# Design review: a minibinder for 4a-hydroxytetrahydrobiopterin dehydratase

The target is 4a-hydroxytetrahydrobiopterin dehydratase from Enterovirga, or possibly one domain of it.

Target sequence: MTRLTDDAIEAALVRLPGWHRDGEAIVRIVALKGFMRPLLLANAIGHLADQADHHPELTVAWGSLTIRLWTHVAGGLTQRDFDLAERIDRIVDVPR

The site is largely helical. Hydrophobic target residues L32, M36, L40, L41, A44, L48, I91 and V94 lie alongside H47, Q51 and the arginines R37, R87, R90 and R96.

The first baseline is an 89-residue minibinder: SEEERAKKTIEKIKKLVDKSVEAKKIPGFTDEDLEDLIRDTLAVVIEVDGLPNLTYEVETFRDENGKRRVRVTFIYKGEKVDVKEAELN

Modelled complex:
């Protein structure tokens, strides 16, 4: 599993406009009403992550869900992080 | 075929809707919470099954007899192809 170059990371982020780089991770913050909406979305993302065998860090707060992805064994960002982020976006972006 | 896979996924989702409705037994679990649970669950199932042409709409409402219901309308390639309703308690 190969860490991506900075150029590859920036190129991948162009295709993921809801995500930004934060050090050796990428992050999306999803604004959602209350606490239950972020919590239920986190649960759904958890199921996707188990299916993909690749897991984000999820932070549930009042009004938001923060999704943080990086590849632990690589110590940084790999293509797996961007592949999962695309799939997460398809779940997050379902109209409410 | 993709259409056959979509039909199988719809039937799987119908069963998941029935199970999801059981969450209404939890004190304080609202209709809005149920809509979100179903919407998010179905998004995952469709993503895992690889069916980009299958979409859906979820709503809760009161029927003509005043009973609470949830409805999931399935849309395949832009056409309504199925519906699942369940009574809420």

It binds in the model mainly through helix 2, with binder D36, D40 and E47 pairing with target arginines. All structures and outcomes here are computed, not measured in an assay.

## Helix 2 and the neighboring strand

Candidate 1 makes the changes V48Q and Y56F, which the model says sharply decrease binding. In the baseline, binder V48 rests against target Q51, and Y56, on strand 1, against target V94. The candidate has no reliable placement, so neither change can be singled out.

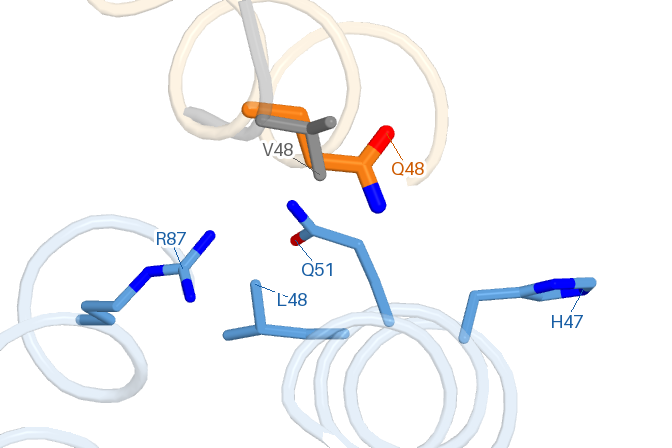
V48Q near target H47, L48, Q51 and R87, with the old side chain gray, the new one orange and target residues blue. Only one of the repeated predictions is pictured each time, with dashes for its possible hydrogen bonds; only those that persist from model to model count as bonds in the text.

Candidate 2 combines E32R and D36R, and the prediction is much looser binding. Binder E32 grazes target R37, while D36 forms a salt bridge with it. No dependable pose emerges, plausibly because two positive side chains now face an arginine.

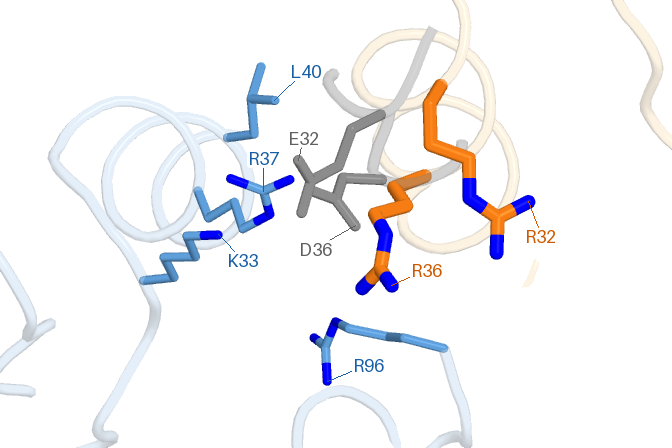
D36R and E32R near target K33, R37 and R96.

For candidate 3, E32D with D33E, the predicted effect is reduced affinity. Binder D32 gains a salt bridge to target R37, and E33 keeps the contact with target M36. Farther along, binder V44 loses target L48, which may outweigh the new charge pair.

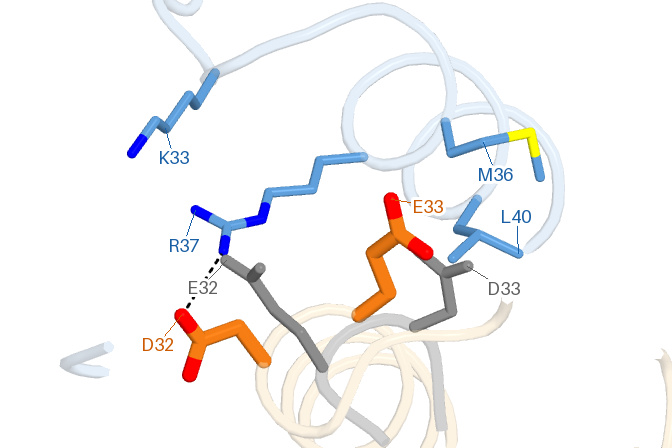
D33E and E32D near target M36, R37 and L40.

In candidate 4, D36E and V44I probably impair recognition severely, per the model. Both add a carbon, one to the acid paired with target R37, the other to the valine set against target A44, L48 and I91. The fit may be tight, but the pose is too uncertain to tell.

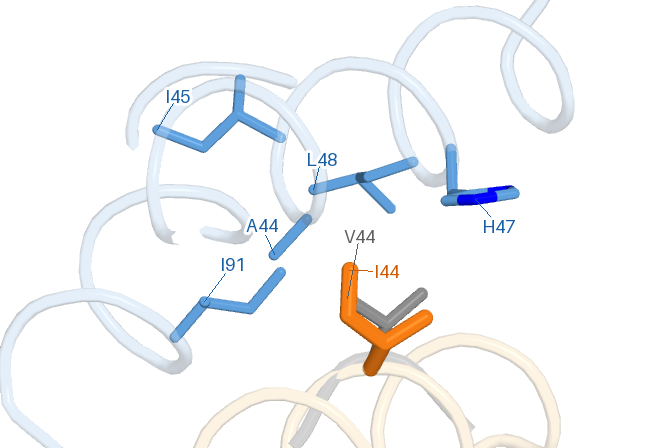
V44I near target A44, H47, L48 and I91.

Candidate 5 carries R39A and A43L, and modeled binding falls steeply. Alanine removes the side chain that lies along target V94 and R96 and hydrogen-bonds to the P95 backbone. Leucine adds bulk where binder A43 meets target I91. Either could explain the failure to dock convincingly.

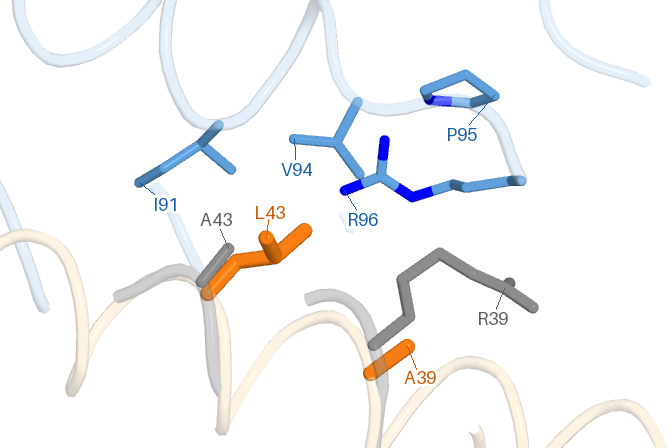
A43L and R39A near target I91, V94, P95 and R96.

Candidate 6 brings together E32Y, D36E and A43E, which the model suggests greatly loosen binding. The first two alter the acids near target R37, and the third puts charge against hydrophobic target I91. That may be costly, though no trustworthy pose is available to check.

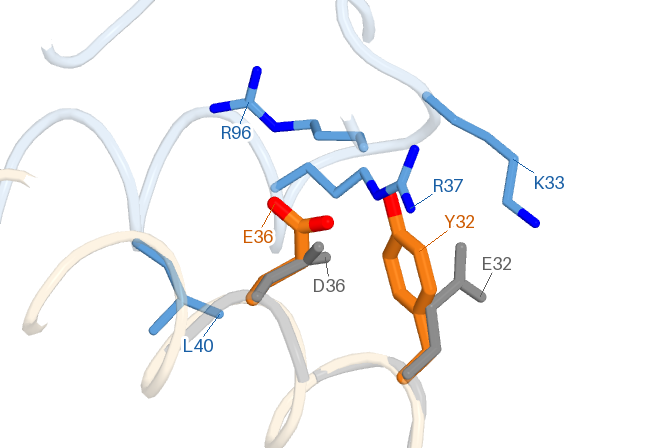
D36E and E32Y, overlaid on the baseline pose, near target K33, R37 and R96.

Candidate 7, with D36I, V44R and Y56L, is predicted to lose much affinity and has no settled pose. It removes an acid paired with target R37 and shrinks the side chain on target V94. It also puts a long, charged arginine against target A44, L48 and I91, probably a poor match.

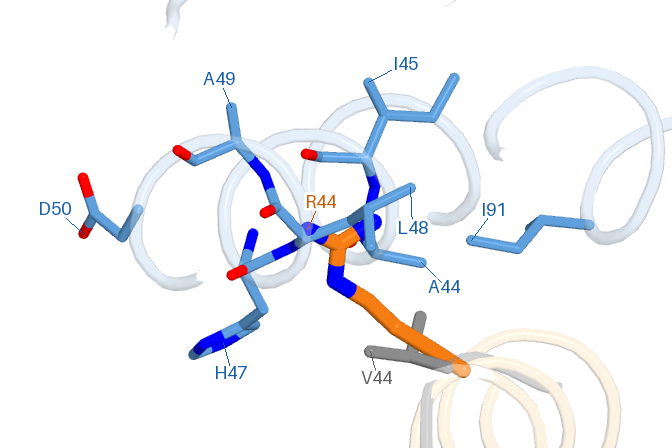
V44R, overlaid on the baseline pose, near target A44, L48 and I91.

In candidate 8, E32R, R39W and Y56F probably damage recognition badly. Positive charge arrives near target R37, a rigid ring replaces the arginine that reaches the target P95 backbone, and the tyrosine beside target V94 loses its hydroxyl. The model cannot place the binder reliably, leaving the cause open.

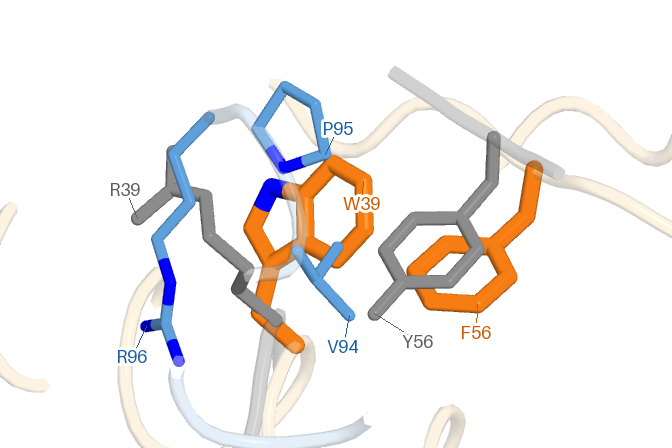
R39W and Y56F near target V94, P95 and R96.

Candidate 9 pairs E47S with Y56W, and computed binding decreases sharply, again without a credible pose. Serine cannot replace the salt bridges from binder E47 to target R87 and R90. That is a likely cost, although the larger ring beside target V94 may contribute.

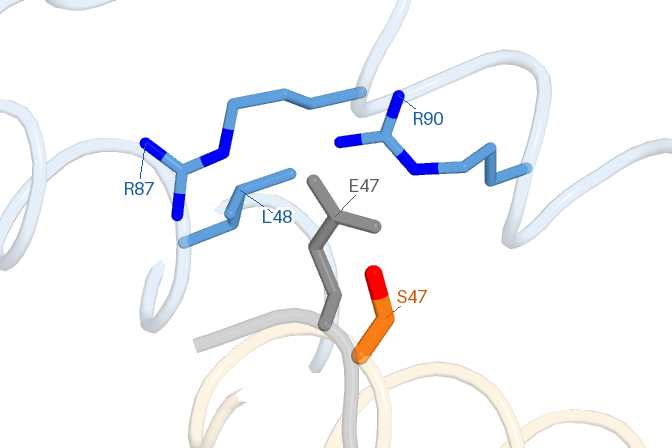
E47S near target L48, R87 and R90.

## The patch around target L32, L40 and L41

Candidate 10 introduces T30S, D36Y and D40F, which the model suggests tighten binding. Binder loop position 30 has no steady contact before or after. Salt bridges to target R37 and R96 give way to packing: binder Y36 meets target L32 and R37, and F40 meets target L32, L40 and L41.

Binder D33 now pairs with target R37, E32 leans on it, and R39 hydrogen-bonds to the target V94 backbone. Covering the leucines plausibly repays the lost charge pairs. All three changes enter the baseline.

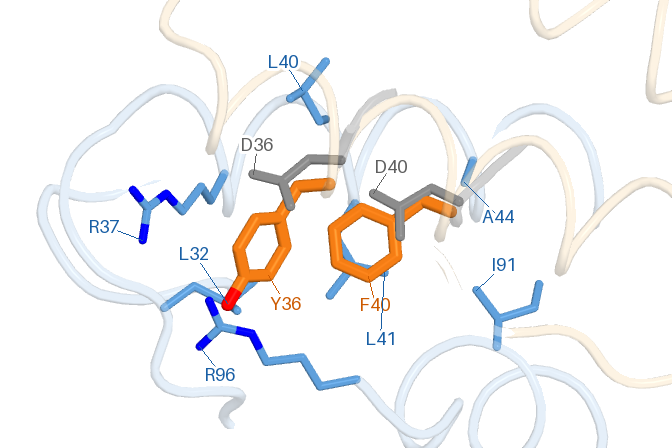
D40F and D36Y near target L32, R37, L40, L41 and R96.

For candidate 11, D33N with V48F, predicted affinity drops. Binder N33 touches target M36 but cannot keep the salt bridge to R37. Binder F48 extends from target Q51 onto H47 and L48, while Y36 loses target L32. The added packing apparently does not cover these losses.

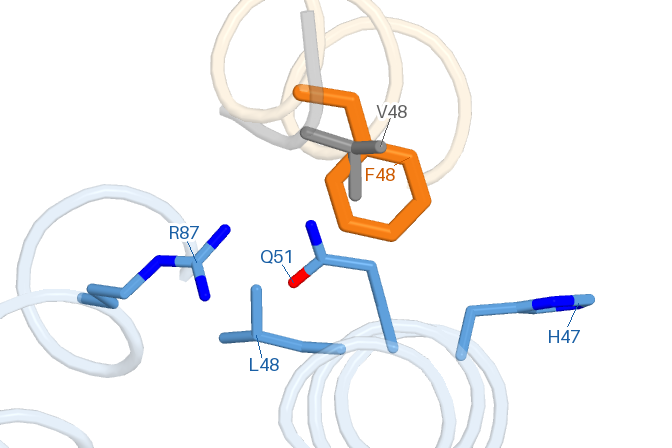
V48F near target H47, L48 and Q51.

In candidate 12, D33F, V44A and V48E probably impair recognition heavily. They remove the acid paired with target R37, shorten the side chain on target L48 and I91, and put charge beside target Q51. With no reliable pose, their shares cannot be separated.

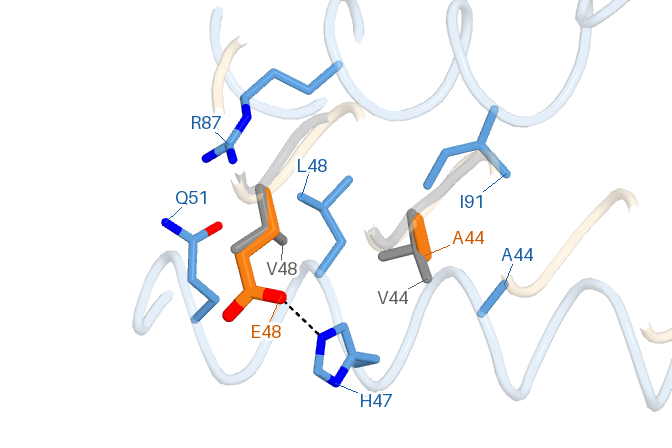
V44A and V48E near target A44, L48, Q51 and I91.

Candidate 13 combines F40W, V44I and V48E, and modeled binding is far weaker. Binder W40 adds target R37 and I91, with a hydrogen bond to the I91 backbone, and E48 hydrogen-bonds to target H47. However, binder I44 trades target L48 and I91 for A44 and H47, and Y36 loses target L32. The bulkier side chains may shift the helix.

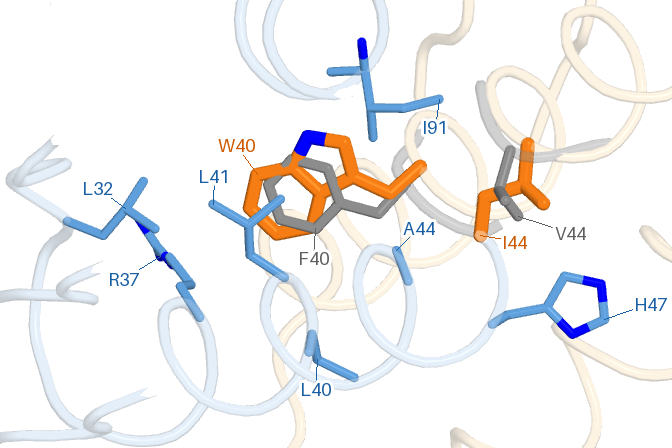
F40W and V44I near target L40, L41, A44, H47 and I91.

Candidate 14 carries D33L and F40M, which the model suggests loosen binding. Binder L33 swaps the salt bridge with target R37 for packing on M36 and L40, while M40 only brushes target L41, A44, I91 and V94. Binder Y36 gains target L40, but E32 loses target R37 and R39 its bond to the target V94 backbone. Losing the charge pairing at R37 may be the main cost.

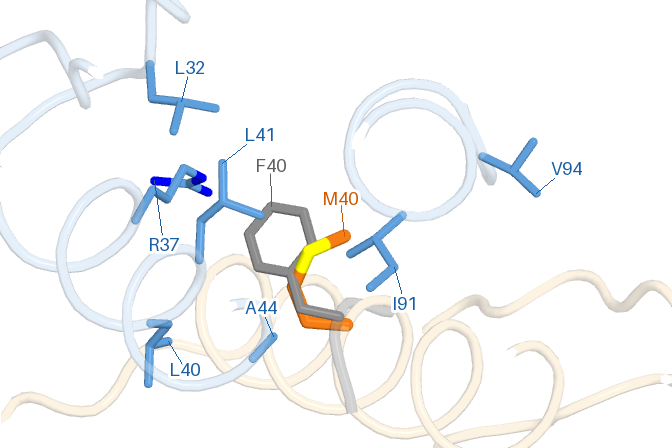
F40M near target L41, A44, I91 and V94.

For candidate 15, L37Y with F40T, predicted affinity rises. Binder Y37 keeps the contact with target L40, and T40 only skims the surface near target L40 and L41. Binder loop residue F29 now settles on target M36 and L40, and Y36 also reaches target L40.

Binder E32 loses its packing on target R37, Y56 leaves target V94, and R39 loses its bond to that residue's backbone. The surrounding aromatics may make a ring at binder position 40 unnecessary, though neither change is tested alone. Both enter the baseline.

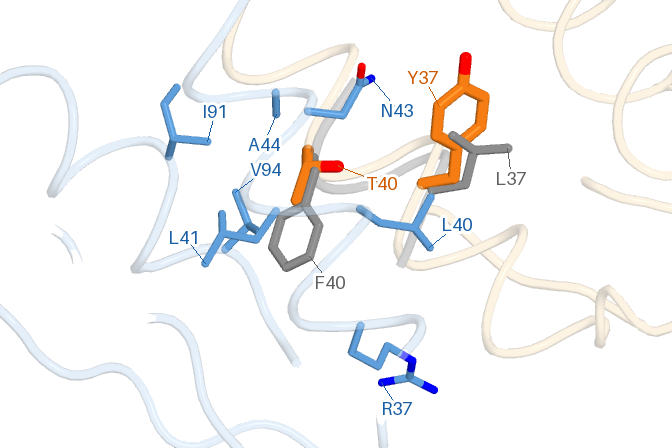
F40T and L37Y near target L40, L41, A44 and I91.

## From the leucine patch to target R96 and I91

In candidate 16, Y36D and T40D restore the original acids and probably weaken recognition greatly. Binder D36 forms salt bridges with target R37 and R96, and D40 with R96. But the tyrosine's cover over target L32, L40 and L41 is gone, and binder R39 sits close to the like charge of target R96. Hydrophobic cover seems worth more here than these salt bridges.

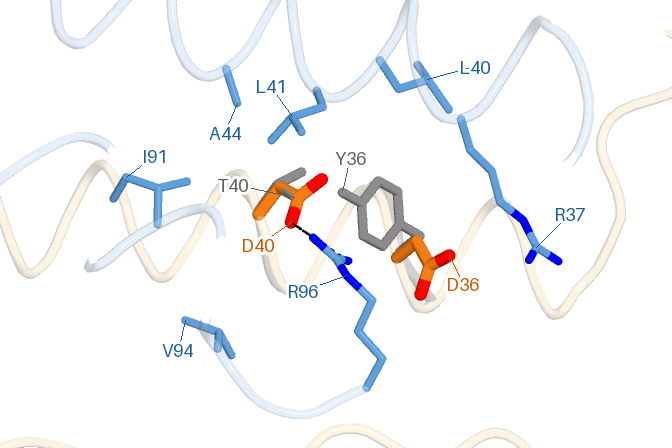
Y36D and T40D near target R37, L40, L41 and R96.

Candidate 17 makes the changes F29L, Y36F and V48K, and computed binding decreases sharply. Binder L29 loses target L40 and scarcely reaches M36. Binder F36 keeps the tyrosine's contacts except target R96, K48 stays on target Q51, and R39 loses target P95. Both the loop's ring and the tyrosine's hydroxyl may matter, as may the added charge.

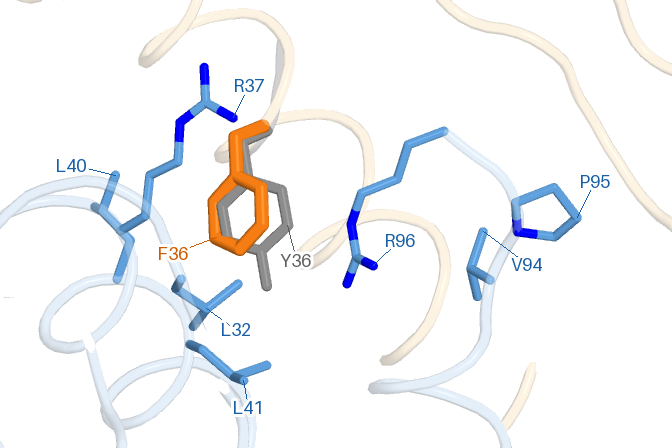
Y36F near target L32, R37, L40, L41 and R96.

Candidate 18 pairs E32Y with A43E, and the model suggests much looser binding. Binder Y32 packs against target R37 and hydrogen-bonds to it, where the glutamate only grazed it. Binder E43 lies on target I91 and V94, and R39 loses target P95. A carboxylate on that nonpolar surface is the likelier cost.

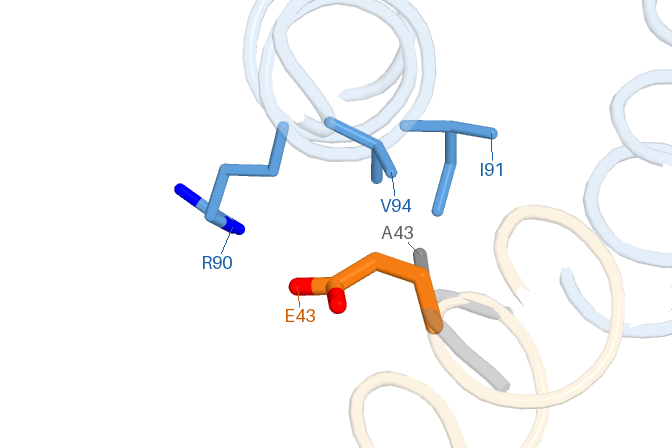
A43E near target R90, I91 and V94.

## What this target wants

The best design is candidate 15, which carries T30S, D36Y, L37Y and D40T. It has a confidently modeled interface and is predicted to bind far better than the start.

Its sequence: SEEERAKKTIEKIKKLVDKSVEAKKIPGFSDEDLEYYIRTTLAVVIEVDGLPNLTYEVETFRDENGKRRVRVTFIYKGEKVDVKEAELN

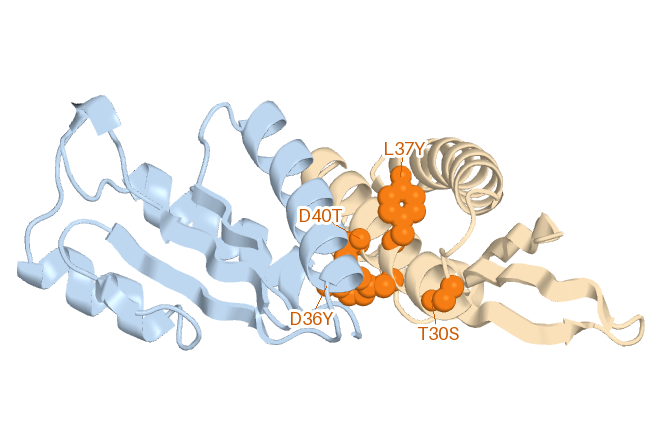
The whole final complex, with the target pale blue, the binder pale orange and side chains that differ from the start as orange spheres.

The predictions favor aromatic cover over target L32, M36, L40 and L41, supplied by binder F29, Y36 and Y37, with a small, uncharged T40 beside them. They favor acids at either end of the contact, with binder D33 on target R37 and E47 on target R87 and R90. Between these, binder R39 lies along target V94 and P95, while compact A43 and V44 meet target I91, with V44 also on A44 and L48. Binder V48 rests on target Q51, and no candidate that replaces it improves.

The predictions disfavor acids at binder positions 36 and 40 together, added arginines near target R37, and extra bulk or charge at binder positions 43 and 44. Extra salt bridges or hydrogen bonds often fail to compensate for lost packing. Every candidate combines changes, so these preferences for individual positions remain inferences.